# Changes to a minibinder against a divalent cation tolerance protein

The target is a divalent cation tolerance protein from Streptosporangiaceae, or possibly one domain of it.

Target sequence: MIGFQGESSDIYGLAAHERSVVVADHVQVQTTVDSAESGANLARSITEARLAACVQISSPIRSIYWWQGEIEEAEEFQLFIKTTVDRLAGLERHIKANHPYDTPEIIVVPIVGGSAEYLGWITEETR

Starting binder sequence: SDRETDLHYLPLYIATYPASQERLPELAAILADFRARGMEETDEYKTLDLMYRTTASVSGRLKDLIPEILAQ

Structure prediction before any mutation:
Amino acid sequence: MIGFQGESSDIYGLAAHERSVVVADHVQVQTTVDSAESGANLARSITEARLAACVQISSPIRSIYWWQGEIEEAEEFQLFIKTTVDRLAGLERHIKANHPYDTPEIIVVPIVGGSAEYLGWITEETR
Amino acid sequence: SDRETDLHYLPLYIATYPASQERLPELAAILADFRARGMEETDEYKTLDLMYRTTASVSGRLKDLIPEILAQ
């Protein structure tokens, strides 16, 4: 484990130091599904379980990716999941159990800042 | 598996919890200074107070979660 390094108390945005670990209390988790209906069903179940405060579902996106030695294309829908870092393990278990794909995309993006009211709301709704 | 998933996120939890423990006393001291100056109604105070409370809430959950995962 490598902690934050810096000359100030700013523990976010330590991009000038190689191997810096960016840690955040709030995260955006991203996953994709193959239909708006699948996205809505998954988003609802995540929110109902208090695994996220909010799940936003994109309009259709075009995914172009390597799969089994071939470039494939698909229409997909992105879910943007706002939550707290302590919810990550439970959220991943939930997505894996309820996702239409066998190997779903699950990535975690740190929220390095935002309005205090919005971040506080994320915390309150994931309790 | 549930255990495998917990272990996957454990390094991030371990990194995040100590960072929050370093931030919380600093935020508390700043908030105390604002209160001593009568600045509770400023936007700056309200922002910092909310940041403190959200960080403390997340930190409290990590404090319980880390040993639970390690005990599996």
């Amino acid at each position: 484990m490598i902690g934050f390094q810096g000359e100030s108390s700013d523990i976010y945005g330590l991009a000038a130091h190689e191997r810096s670990v960016v840690v955040a209390d709030h995260v955006q988790v991203q996953t994709t599904v193959d239909s708006a209906e699948s996205g809505a069903n998954l988003a609802r179940s995540i929110t109902e379980a208090r695994l996220a405060a909010c799940v936003q579902i994109s309009s259709p996106i075009r995914s172009i990716y390597w799969w089994q030695g071939e470039i494939e294309e698909a229409e997909e829908f992105q879910l943007f999941i706002k939550t707290t870092v302590d919810r990550l393990a439970g959220l991943e278990r939930h997505i894996k159990a309820n996702h239409p794909y066998d190997t779903p995309e699950i990535i975690v993006v740190p929220i390095v800042g935002g309005s205090a009211e919005y971040l506080g709301w994320i915390t309150e709704e994931t309790r | 598996s549930d255990r495998e998933t917990d272990l996957h996120y454990l390094p991030l939890y371990i990194a995040t919890y100590p960072a929050s423990q370093e931030r919380l006393p600093e935020l508390a001291a700043i908030l105390a200074d604002f209160r001593a100056r009568g600045m509770e109604e400023t936007d700056e105070y309200k922002t910092l107070d909310l940041m403190y409370r959200t960080t403390a809430s997340v930190s409290g959950r990590l404090k319980d979660l880390i040993p639970e995962i390690l005990a599996q």

All structures and outcomes described here are computed predictions, and none has been tested by experiment.

1. The first variant makes the change A28S in the binder's first helix, where the alanine has no steady contact with the target. The predicted effect is negative, and the variant cannot be placed on the target with confidence. Serine favors a helix less than alanine does, so the cost may lie in the binder's own fold. The starting design remains the running best.

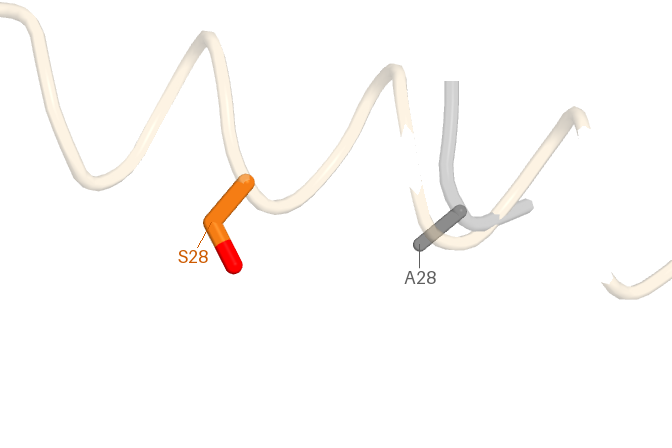
Binder change A28S is shown with the designs superimposed, the old side chain gray and the new one orange; target residues, blue in other close-ups, are too distant to appear. The close-ups each come from a single predicted structure, whose polar contacts are dashed; the description keeps to bonds found in a majority of the models.

2. T5I+R23E alters two residues of the first helix. Binder T5 rests against target A89, E92 and R93, while binder R23 forms a salt bridge with target D25. The pair is predicted to weaken binding and is dropped. No reliable pose emerges, so the new contacts are unknown. Glutamate might repel target D25, and isoleucine might suit its charged neighbors poorly, but the two effects cannot be separated.

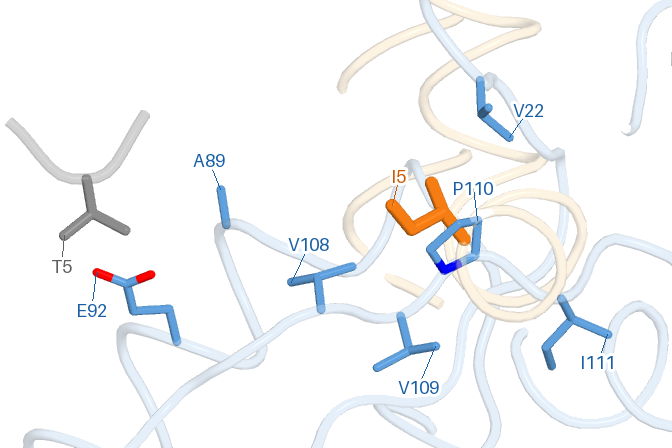
Binder change T5I is superimposed near target V22, A89, E92 and V108 to I111.

3. P18E replaces a first-helix proline that makes no lasting contact with the target. The modelled interaction gets much stronger, and this variant becomes the running best. The glutamate has no steady target partner either, but binder T16 now lies against target V85, and binder D2 gains a backbone hydrogen bond to target R93. Removing the proline plausibly lets the helix settle into a shape that fits the target better.

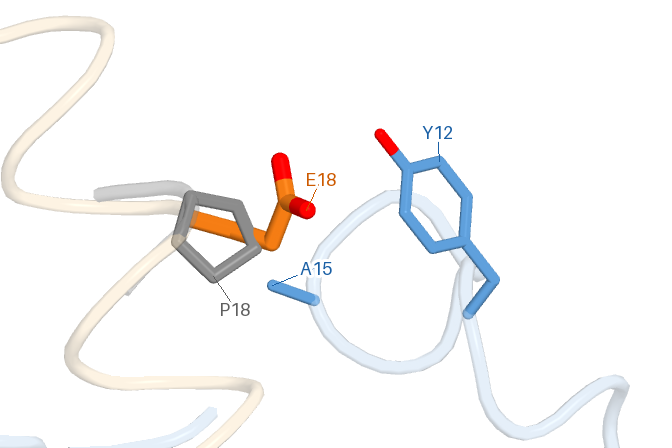
Binder change P18E is shown with the designs superimposed, beside target Y12 and A15.

4. Y9L+L50I changes one residue in each of the first two helices. Binder Y9 sits against target L88, A89 and E92 and hydrogen bonds to E92, while binder L50 touches target A116 and E117. This variant is expected to reduce affinity sharply and is not kept. Binder I50 retains both neighbors, but L9 loses all contact with target E92, and binder D2 loses its backbone hydrogen bond. The shorter, nonpolar side chain at position 9 is the likelier cause, though this pair does not isolate it.

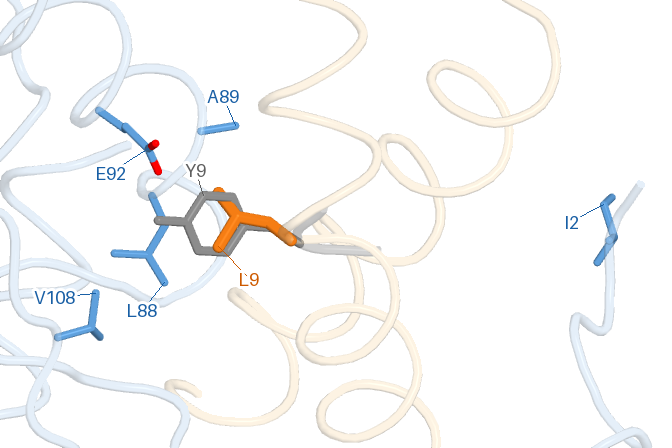
Binder change Y9L appears among target I2, L88, A89, E92 and V108.

5. E22A+P25A puts alanine at two first-helix positions, neither in steady contact with the target. The predicted effect is positive, and both changes join P18E in the running best. The alanines also stay clear of the target, while binder V58 picks up a contact with target T123. Alanine favors helices, so a better-formed binder helix is a reasonable explanation, with neither change earning the credit alone.

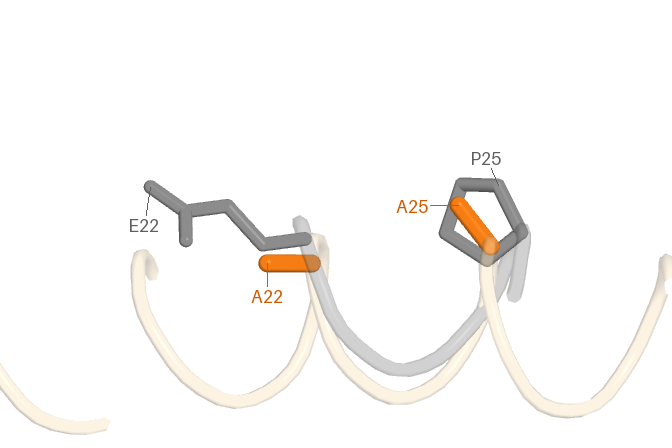
Binder changes E22A+P25A are shown, with no target residue near enough to draw.

6. L62Y enlarges a second-helix leucine that nestles against target V85 and D86. The modelled interaction gets much weaker, so the leucine stays. The tyrosine touches target D86 and hydrogen bonds to its backbone but has no contact with V85, and binder V58 parts from target T123. The ring is probably too bulky for this spot and may shift the helix, at a cost that the new hydrogen bond does not repay.

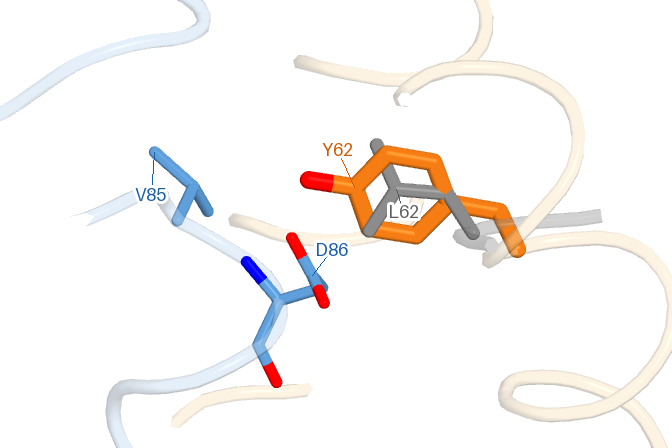
Binder change L62Y is drawn next to target V85 and D86.

7. A15I+L65F introduces larger hydrophobic side chains. Binder A15, in the first helix, only grazes target V23, and binder L65, in the second, leans on target D86. Together they are predicted to weaken binding, and neither is carried forward. Binder I15 now presses against target A15 and V23, and binder Y13 gains a hydrogen bond to the backbone of target D86, but F65 hardly reaches D86. A poor fit of the ring may outweigh the gains, although the contacts do not settle which change is responsible.

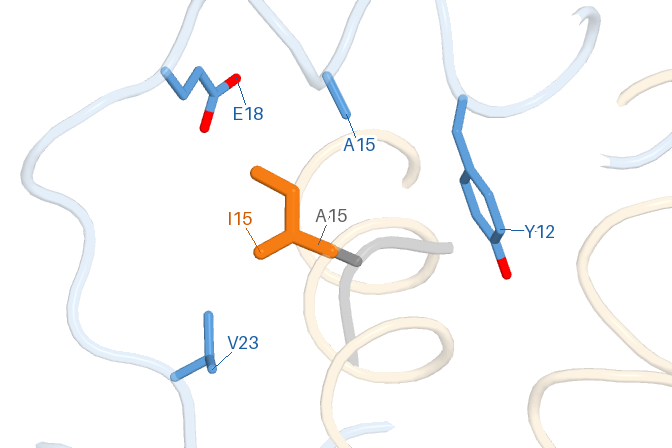
Binder change A15I is shown with target Y12, A15, E18 and V23.

8. V58G removes a second-helix side chain that touches target D25, T84 and T123. Predicted binding is about the same, and the running best keeps its valine. The glycine has no steady contact, and binder L62 also loses its contact with target V85. These losses do not explain the neutral result. They do suggest that the tyrosine at position 62 did more harm than simply giving up target V85.

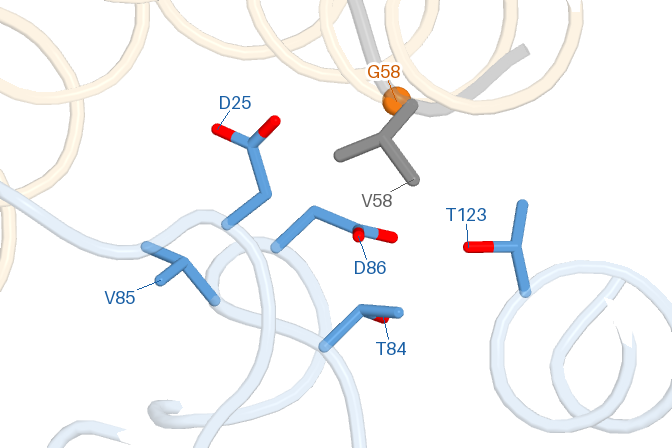
Binder change V58G is surrounded by target D25, T84, V85, D86 and T123.

9. Y13H+L65S makes two contact residues smaller. Binder Y13 lies across target V85 and D86 and hydrogen bonds to the backbone of target A89, while binder L65 meets target D86. The predicted effect is strongly negative, and the variant is set aside. Binder H13 keeps only the contact with target D86, and S65 has no steady partner. Histidine probably lacks the reach to replace the tyrosine hydroxyl, and losing the leucine may add to the cost.

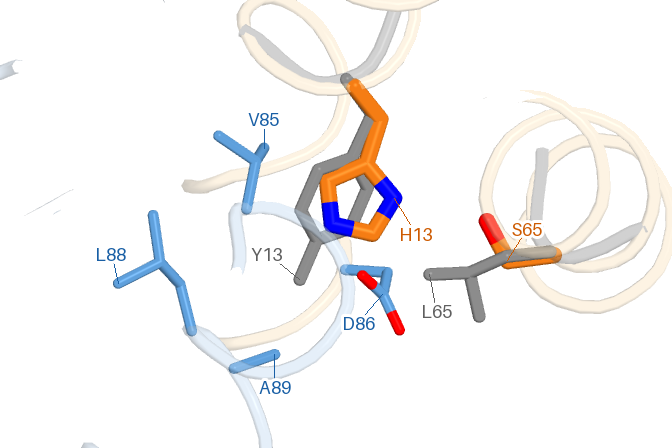
Binder changes Y13H+L65S appear with target V85, D86, L88 and A89.

10. D2Q+P11L acts on the first helix. Binder D2 lies against target R93, forming a salt bridge and a backbone hydrogen bond, whereas binder P11 has no regular target contact. The pair is expected to reduce affinity, leaving the running best as it is. Glutamine preserves the packing and hydrogen bond but, being neutral, cannot form the salt bridge, and binder L11 finds no partner. Either the lost charge or an altered helix shape could be responsible.

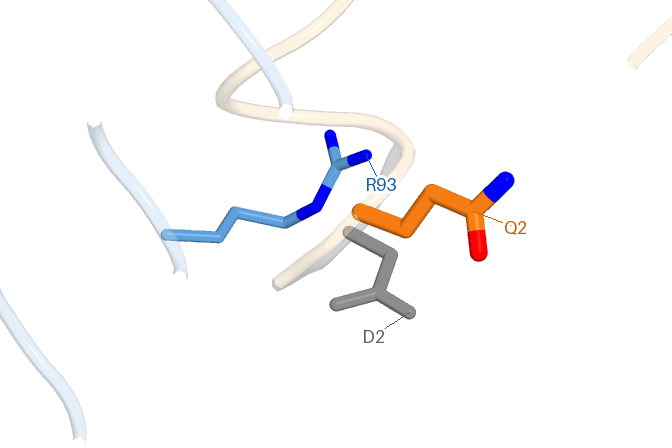
Binder change D2Q is shown beside target R93.

11. T54N swaps a second-helix threonine that sits against target G120 and T123. The modelled interaction is essentially unchanged, and the threonine is retained. Asparagine trades that packing for a hydrogen bond to the backbone of target A116, and binder V58 loses touch with target T123. The gain and losses may roughly cancel, suggesting that this target helix accepts more than one kind of small polar neighbor.

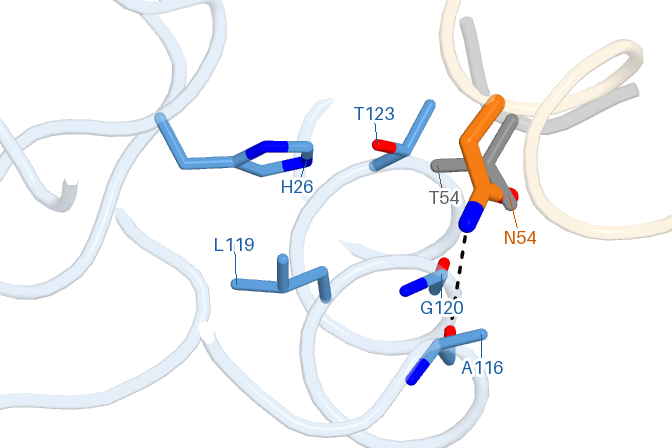
Binder change T54N is drawn with target H26, A116, L119, G120 and T123.

12. Y13K changes only the binder tyrosine that covers target V85 and D86 and bonds to the backbone of A89. It is predicted to weaken binding greatly and is discarded. Lysine touches only target D86, with no salt bridge despite the opposite charges, and binder L12 comes away from target V85. This isolates position 13 as important, probably because the rigid ring both covers the valine and holds a hydroxyl near the target backbone.

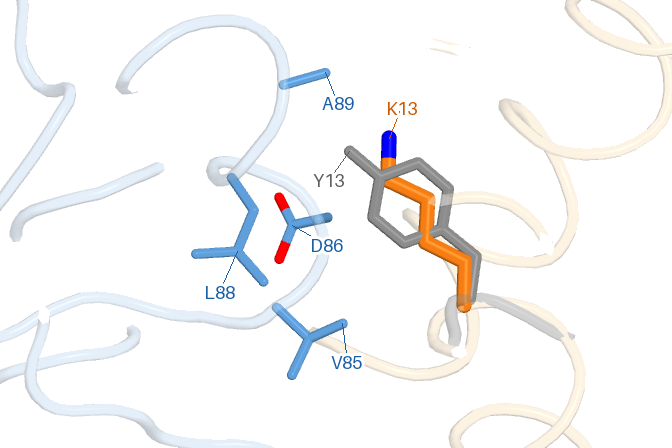
Binder change Y13K appears alongside target V85, D86, L88 and A89.

13. T54G+L65Y shrinks one second-helix residue and enlarges another. Binder T54 contacts target G120 and T123, and binder L65 contacts target D86. The modelled interaction gets weaker, so both original residues stay. Binder G54 only brushes target T123, and Y65 makes glancing contact with target D86, A89 and R93. Glycine may loosen the helix, and tyrosine, like phenylalanine before it, seems to sit less snugly than leucine. Their shares of the loss are unknown.

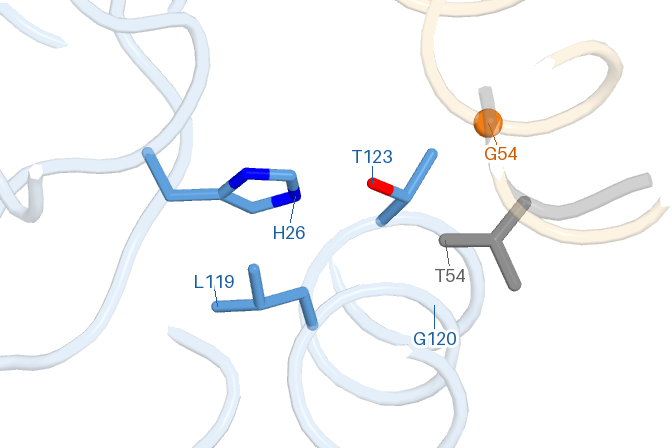
Binder change T54G is shown near target H26, L119, G120 and T123.

14. Y9F+I14L makes two conservative changes in the first helix. Binder Y9 contacts target L88, A89 and E92, with a hydrogen bond to E92, while binder I14 has no steady target contact. The predicted effect is negative, and the pair is not adopted. Phenylalanine keeps the same neighbors but lacks the hydrogen bond, and binder L14 stays off the target. This points to the tyrosine hydroxyl, although an effect of I14L on the fold cannot be excluded.

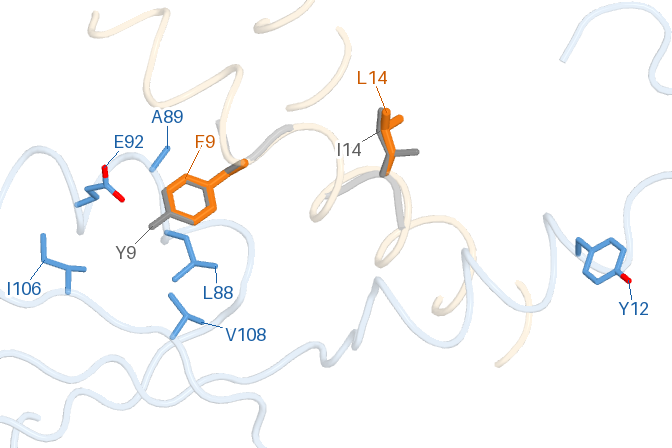
Binder changes Y9F+I14L are drawn with target Y12, L88, A89, E92, I106 and V108.

15. P11M replaces the remaining first-helix proline near the contact residues, which itself has no steady target partner. The change is expected to reduce affinity, and the proline is kept. Methionine just skims target R19, which does not explain the loss. Both variants lacking binder P11 fare worse, so this proline may give the helix a shape that helps position binder Y9 and Y13.

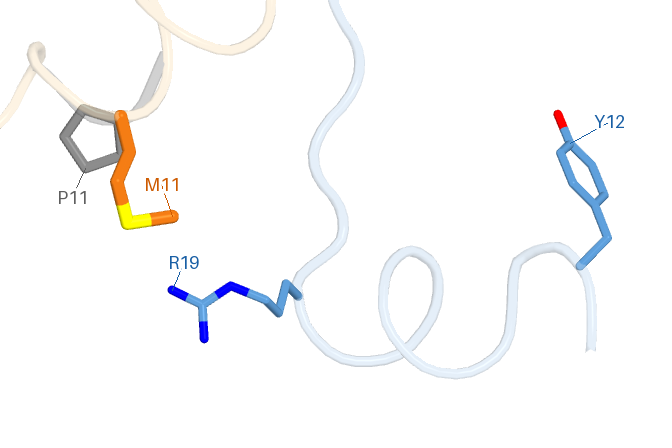
Binder change P11M is shown with target Y12 and R19.

16. L50I, now on its own, changes the second-helix leucine that rests on target A116 and E117. Expected affinity stays about level, and the running best is unchanged. Isoleucine holds on to target A116 but not E117, so the latter contact seems dispensable. This supports Y9L as the main cause of the large loss in variant 4, although that variant was built on an earlier running best.

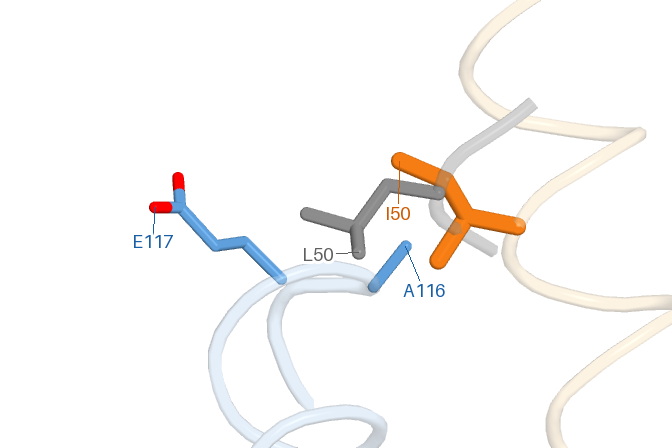
Binder change L50I appears next to target A116 and E117.

The best design overall is variant 5, which carries P18E+E22A+P25A. It is predicted to bind much more strongly than the starting design, and its interface is modelled with confidence.

Final binder sequence: SDRETDLHYLPLYIATYEASQARLAELAAILADFRARGMEETDEYKTLDLMYRTTASVSGRLKDLIPEILAQ

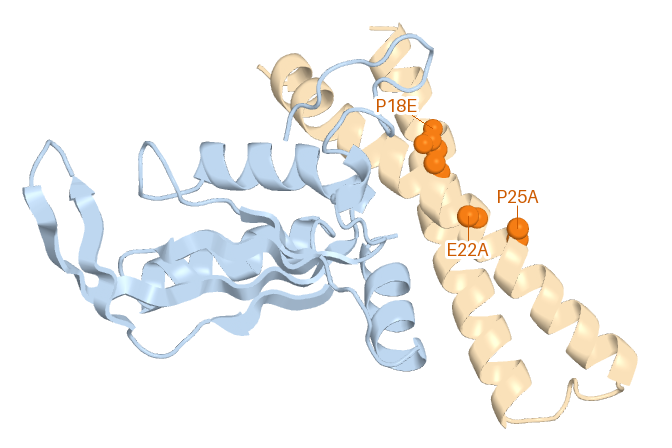
The whole final complex is shown with the target pale blue, the binder pale orange and the side chains that differ from the start as orange spheres.

The predictions favor a binder that covers the target's helical stretch from V85 to R93. Tyrosine is preferred at binder position 13, where it spans target V85 and D86 and reaches the A89 backbone, and probably at position 9, where it hydrogen bonds to target E92. Leucine suits binder position 62. Leucine at 65 and an acidic residue at 2, facing target R93, also look worth keeping, though that evidence comes only from paired changes. Binder D6 and R61 form salt bridges with target R93 and D86 respectively, and binder L12 and T16 lie against target V85, but none of these is varied.

Binder positions 50, 54 and 58 are more forgiving, accepting isoleucine, asparagine and glycine respectively with little predicted effect. The predicted gains all come from first-helix positions without steady target contact: glutamate at 18, and alanines at 22 and 25 together. The predictions argue against extending proline removal to binder P11, replacing either interface tyrosine, or putting an aromatic ring at position 62 and possibly 65.